Designing a minibinder for nucleoid-associated protein A2Z29_03140

The target is the bacterial nucleoid-associated protein A2Z29_03140.

Target sequence: MNKHMLQQAQRLQAQLLKAQEELANLTVEASSGGGAVTVNMNGQQQIVSVKISPEVVNPQDVEMLEDMVLTAVREAQVKAQEAAAKKMGGLTGGLKIPGLM

Starting binder sequence: SERETRRLFRRLTRKVRRYARRYPDDPDIQAIVSIFRSVARFAREAMRGGASEATRTLVEALARLIALIEGVIRSQ

Predicted complex (target, then binder):
């Protein structure tokens, strides 16, 4: 009995650790300004990189650049949340513990 | 809701602390408590990042770990 409960807990931990590792390595991409600003973000919503086209770097209109970056980050966050939900949703389908549900 | 999930997280955390203190010499309970604490760190990181669906899934996993501890207790 006790070995079964510990083994089930260990399996749950292993599945969650694997999912967390996969989320850290999963990246999504979003852009704004027709591709002028591109943001890459991982499944844990950490920003991986930001690329800005030199064409939109204008010291006389910094607000436009700020808006493009904000837009790209917000879109990347939505995509990262959707990717994480898909990954975690598949995981919960495999996390059922017979006899305890 | 996120508020309900955070309340549940705090309740589960208090429960595991009580079980850890009540059964200090039970190696199976202590091992599951250790697993709970590892998963709880992931849950806190998900909360900080605003990942609401990941947070909910992780807190549900914590609830399952509490149920497993309670199963060990009942088997004694």
């Amino acid at each position: 009995m006790n070995k079964h409960m510990l083994q089930q807990a260990q399996r749950l931990q292993a599945q969650l650790l694997k999912a967390q590792e996969e989320l850290a390595n999963l990246t999504v991409e979003a852009s704004s300004g027709g591709g002028a600003v591109t943001v890459n973000m991982n499944g844990q919503q950490q920003i991986v990189s930001v690329k800005i086209s030199p064409e939109v770097v204008n010291p006389q209109d910094v607000e436009m650049l700020e808006d493009m970056v904000l837009t790209a980050v917000r879109e990347a966050q939505v995509k990262a949340q959707e990717a994480a939900a898909k990954k975690m949703g598949g995981l919960t389908g495999g996390l059922k513990i017979p006899g305890l549900m | 809701s996120e508020r309900e999930t955070r309340r549940l997280f705090r309740r589960l955390t208090r429960k595991v602390r009580r079980y850890a203190r009540r059964y200090p010499d039970d190696p199976d309970i202590q091992a599951i408590v250790s697993i709970f604490r590892s998963v709880a760190r992931f849950a806190r990181e998900a909360m900080r990042g605003g990942a609401s669906e990941a947070t909910r899934t992780l807190v549900e996993a914590l609830a399952r770990l509490i149920a497993l501890i309670e199963g060990v207790i009942r088997s004694q």

All structures and outcomes described here are a model's predictions and have not been verified by measurement.

The first variant makes E53Y and L58A in the starting binder, our initial baseline. All told, it is predicted to bind about as well. On binder helix 3, Tyr53 extends the glutamate's contact with target Ala85 to Ala84 and Met88, while Ala58 gives up the leucine's packing against target Leu16. Binder Phe42 also loses target Leu17. The gains and losses may cancel.

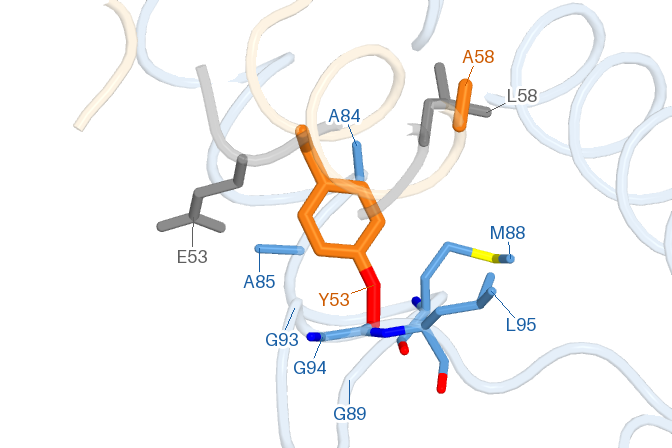
E53Y and L58A, with old side chains gray, new ones orange and target residues, including Ala84, Ala85 and Met88, blue. The close-ups each come from a single predicted structure, whose polar contacts are dashed; only those that persist from model to model count as bonds in the text.

Introducing D28H and L65I leaves the computed affinity roughly unchanged. The binder shifts on the target: its residue 28, on helix 2, moves from target Asn2 to Leu6, and its residue 65 leaves target Ala9 and Leu12 for Thr92. The new arrangement offers no clear advantage, so the baseline stands.

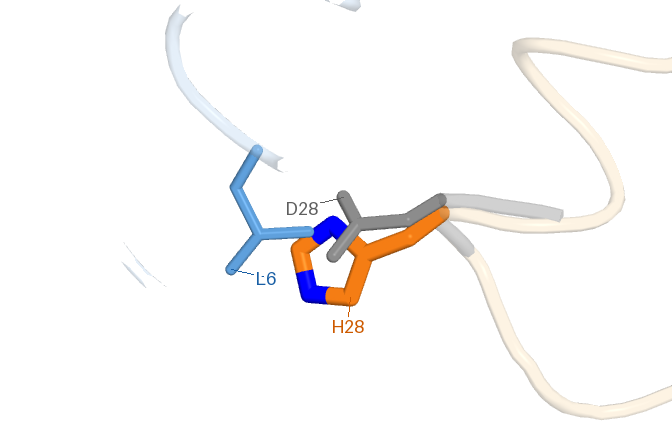
D28H beside target Leu6, with the old binder laid onto the new pose.

The expectation for I35S, A61V, V72Q and Q76M together is much weaker binding. In the baseline, binder Ile35 lies against target Ala9, Gln10 and Gln13, Ala61 against target Leu12, and Val72 against target Asn2 and Met5, while Gln76 grazes target Asn2. The variant cannot be placed reliably. Lost nonpolar packing at 35 and 72, or crowding at 61, could be responsible.

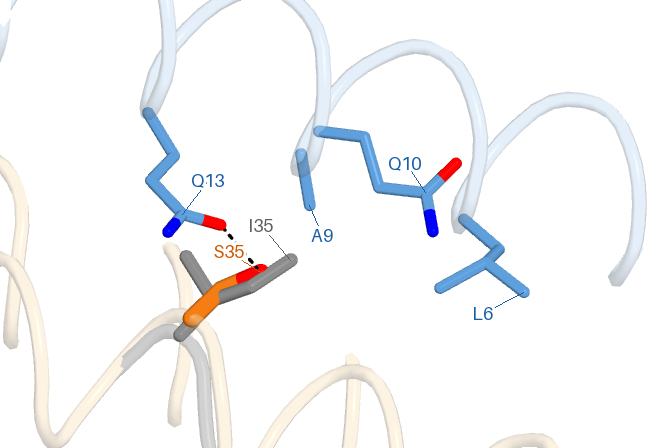
I35S with target Leu6, Ala9, Gln10 and Gln13.

Binding after A51L alone is predicted to be reduced. Ala51, in the loop between binder helices 2 and 3, only brushes target Gln45, and with leucine the binder's position becomes uncertain. So slight a starting contact does not explain the loss.

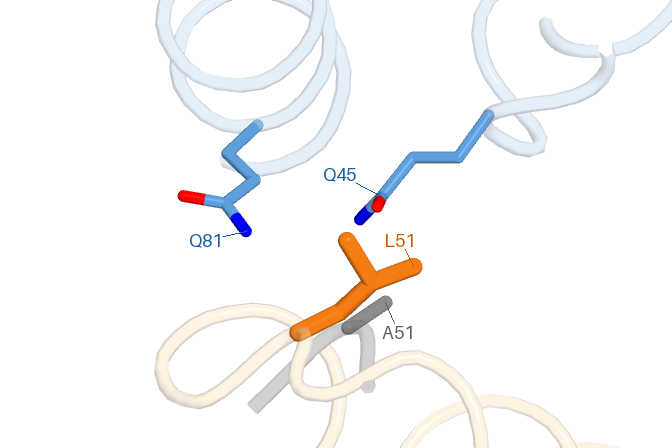
A51L with target Gln45 and Gln81.

If the binder undergoes I35H and A61T, the complex is expected to form far less readily. The model finds no dependable arrangement for it. Histidine brings a polar ring where isoleucine rests on target Ala9, Gln10 and Gln13, and threonine adds a branch and a hydroxyl facing target Leu12. Both severe losses so far alter binder positions 35 and 61, which suggests that at least one is sensitive.

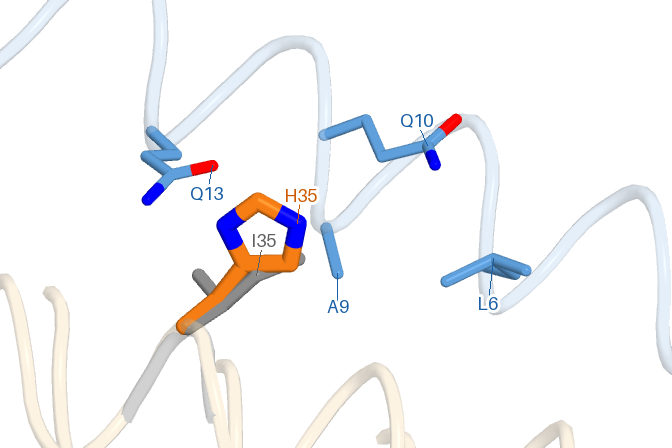
I35H laid onto the earlier design's pose, with target Leu6, Ala9, Gln10 and Gln13.

Overall, the variant with G49R and A54L binds more strongly in the model. Binder Gly49 only skims target Gln45, whereas arginine reaches lightly across Gln44, Gln45 and Gln46. Binder Ala54 has no consistent partner, but leucine just reaches target Leu23 and Met88. A long polar side chain plausibly suits the glutamine loop, and a hydrophobic one the nonpolar patch, though their contributions cannot be separated. This variant becomes the baseline.

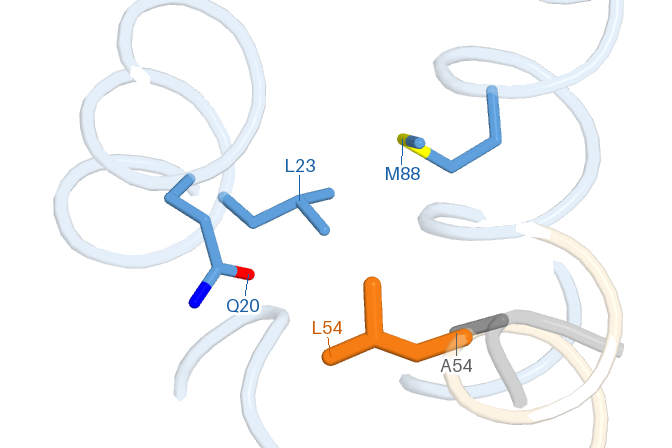
A54L with target Gln20, Leu23 and Met88.

Introducing I35L, L68Y, G71M and V72S sharply decreases predicted affinity. Beforehand, binder Leu68 sits among target Met5, Gln8, Ala9 and Ile97, Val72 covers target Asn2 and Met5, and Gly71 grazes that same methionine. Afterward, no placement is trustworthy. Larger residues at 68 and 71 may crowd the target's first helix, while serine removes nonpolar surface. Even Leu35 could fit target Ala9, Gln10 and Gln13 less well than isoleucine, since it branches differently.

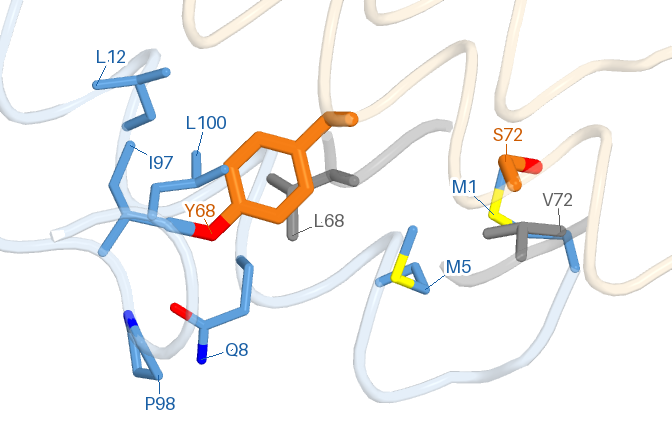
L68Y and V72S with target residues including Met5, Gln8, Leu12 and Ile97.

The model suggests that A31F and R64Y leave binding about the same. Binder Phe31 keeps the alanine's contact with target Leu6 and adds Gln10. Binder Tyr64 rests on target Leu12 and Pro98, where arginine only brushes Leu12, Thr92 and Leu95. Binder Asp28 also gains a hydrogen bond to target Asn2 and contact with Leu6. Extra contact evidently need not improve a design, and neither mutation is kept.

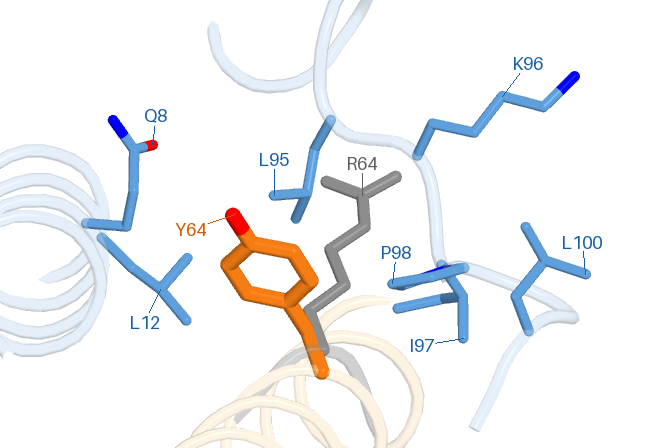
R64Y with target residues including Leu12, Leu95 and Pro98.

Predicted binding after R49K, G50L, E53F and R64Y is essentially unchanged. Binder Lys49 retains faint contact with target Gln44 and Gln45 but not Gln46, and Leu50 still grazes target Gln81 but no longer Gln45. Binder Phe53 adds target Glu82 to the existing Ala85 contact, and Tyr64 settles more closely than arginine on target Leu12 and Leu95. Added bulk again brings no net benefit, and the baseline stays.

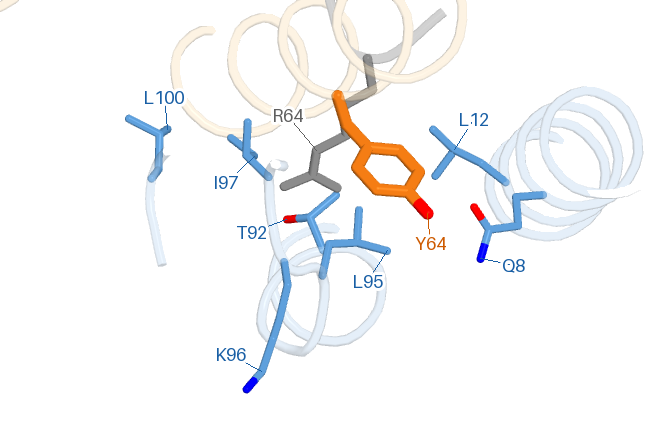
R64Y with target residues including Leu12, Thr92 and Leu95.

If the binder undergoes E53A, the complex is predicted to form more readily. Glutamate lies against target Ala85, while alanine meets both Ala84 and Ala85. Elsewhere, binder Arg49 gains a hydrogen bond to target Gln44, and binder Leu58 closes onto target Leu16. A small, uncharged residue may let the helices approach more closely, which would fit the lack of gain in the variants carrying tyrosine or phenylalanine here. E53A joins the baseline.

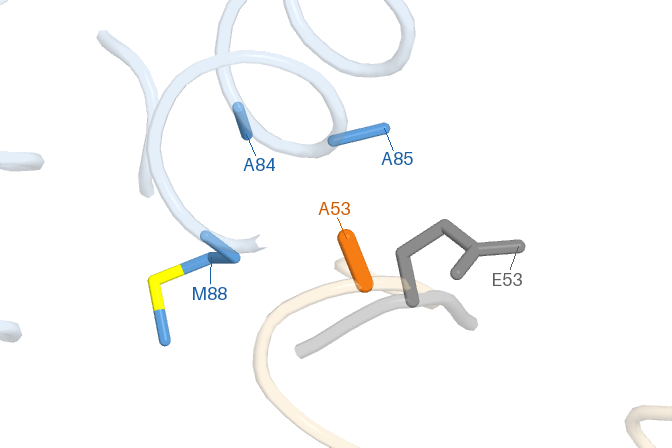
E53A with target Ala84, Ala85 and Met88.

Taken together, D28T, A31W, L54I and R64E give far weaker modelled binding. In the baseline, binder Asp28, Ala31 and Leu54 meet target Asn2, Leu6 and Leu23, respectively. Binder Arg64 lies along target Leu12 and Ile97 and hydrogen-bonds to the Leu95 backbone. Glutamate may suit those nonpolar surroundings poorly, or tryptophan may be too large, but the variant has no reliable structure from which to judge.

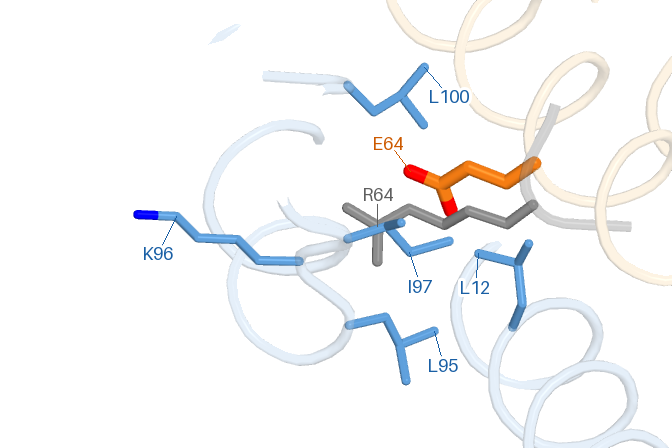
R64E with target residues including Leu12, Leu95 and Ile97.

Introducing D28E, F42S, E60A and R64T greatly increases predicted affinity. Where aspartate touches target Asn2, the longer Glu28 lies against target Leu6 and hydrogen-bonds to its backbone. Binder Ala60 trades the glutamate's faint contact with target Thr92 for packing against Leu95. Binder Thr64 keeps target Leu12 but gives up Ile97 and the Leu95 backbone bond, and Ser42 only grazes target Gln20, where phenylalanine covers Leu17 and Gln20.

The effects spread: binder Leu54 gains target Gln20 and Gln44, binder Thr57 gains target Leu91, and binder Ser75 loses its hydrogen bond to target Asn2. Removing long charged side chains opposite the target's leucines may seat helix 3 better, although no single mutation can be credited. All four enter the baseline.

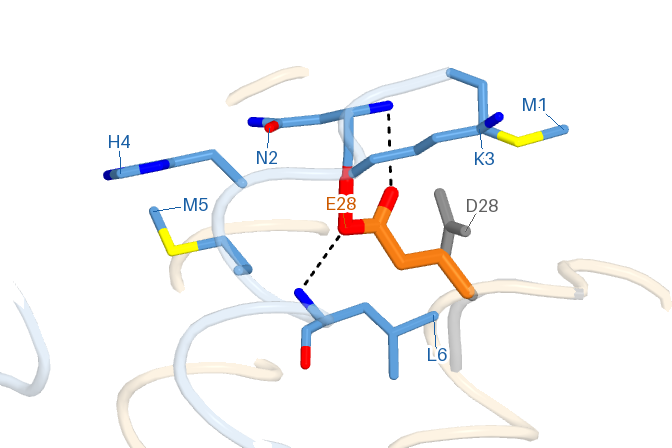
D28E with the target's Met1 through Leu6.

The likely effect of G50N and A51L, as computed, is little change in binding. Binder Asn50 brushes target Gln45 as glycine does, and Leu51 meets target Gln44 and Gln45 as alanine does. Binder Arg49 and Leu54 lose their packing against target Gln46 and Gln44, respectively. The pair is not kept, but the contrast with A51L alone suggests that a mutation's cost depends on the surrounding sequence.

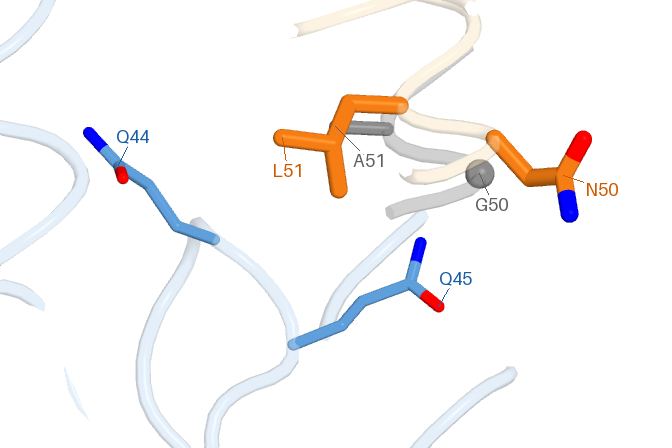
A51L and G50N with target Gln44 and Gln45.

Binding after S42Y is expected to be reduced. Serine scarcely reaches target Gln20, while tyrosine restores aromatic packing against Leu17 and Gln20, so the contacts alone do not explain the loss. A bulky ring here may hinder the seating of the rest of the binder. Ser42 stays.

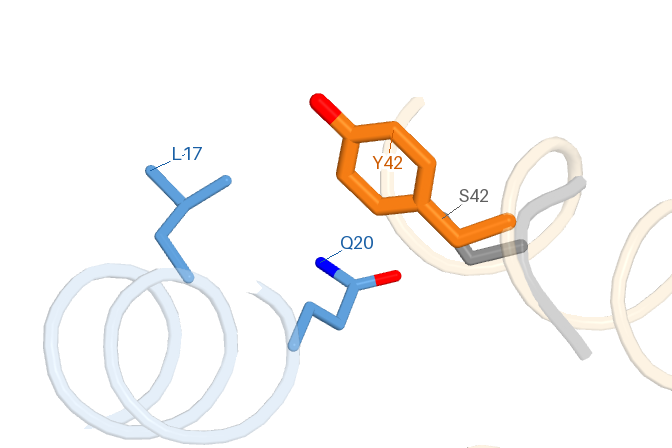
S42Y with target Leu17 and Gln20.

With E45R and T57V, the complex is predicted to form about as readily. Binder Arg45 just reaches target Gln20, where glutamate has no steady partner. Binder Val57 lacks the hydroxyl for threonine's hydrogen bond to target Thr92 but packs against that residue, keeps Met88 and exchanges Leu91 for Leu100. Binder Arg49 loses its bond to the backbone of target Gln44. New packing may offset the lost bonds, and the baseline is retained.

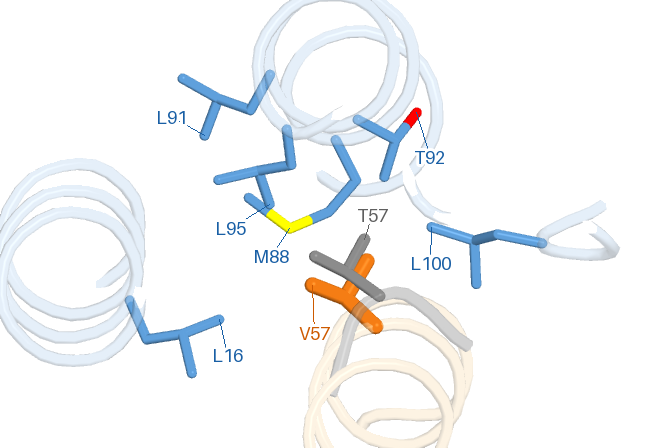
T57V with target residues including Met88, Leu91, Thr92 and Leu100.

All told, the R49P variant is predicted to bind far more weakly. Binder Arg49 hydrogen-bonds to both the backbone and side chain of target Gln44 and leans on Gln46, whereas proline makes no lasting contact. Binder Ala53 also loses target Ala84, and binder Leu54 loses target Gln44. Proline cannot donate these hydrogen bonds and may also distort the end of helix 2.

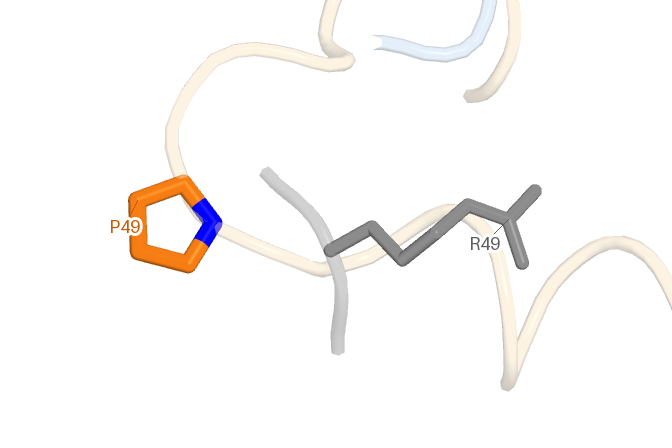
R49P, with the old binder laid onto the new pose.

The best design therefore carries D28E, F42S, G49R, E53A, A54L, E60A and R64T. It is predicted to bind far better than the starting binder, and its interface is modelled with confidence.

Final binder sequence: SERETRRLFRRLTRKVRRYARRYPDDPEIQAIVSIFRSVARSAREAMRRGASALTRTLVAALATLIALIEGVIRSQ

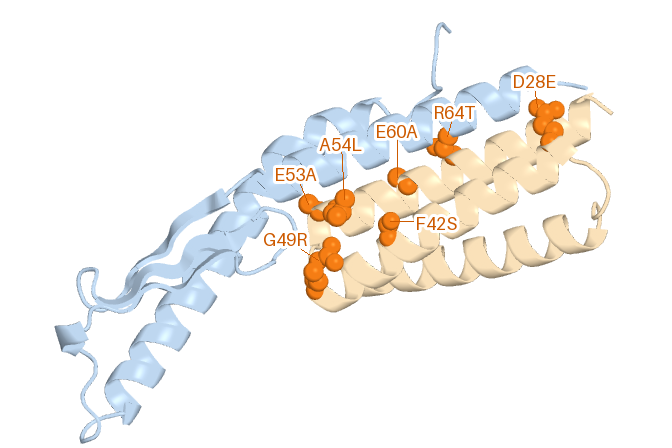
The whole final complex, with the target pale blue, the binder pale orange and side chains that differ from the start as orange spheres.

Against this target, the predictions favor a nonpolar binder face along the target's first helix. Binder Ala31, Ile32, Ile35 and Val39 on helix 2, with Leu58, Ala61, Leu65, Leu68 and Val72 on helix 3, cover target Met5, Leu6, Ala9, Leu12 and Leu16. Long polar side chains hold the two ends: binder Glu28 at the backbone of target Leu6, and binder Arg49 at target Gln44, with the hydrophobic Leu54 reaching target Leu23 nearby.

Elsewhere the favored side chains are small and uncharged: binder Ala53 against target Ala84 and Ala85, Ala60 against target Leu95, Thr64 against target Leu12, and Ser42 near target Gln20. Binder position 57 appears to accept threonine or valine beside target Met88 and Thr92. The predictions argue most directly against proline at 49 and tyrosine at 42. On evidence from combined mutations only, they also discourage reshaping Ile35 or adding bulk or polarity at 61, 68, 71 and 72, and they show no reward for aromatic rings at 31, 53 or 64.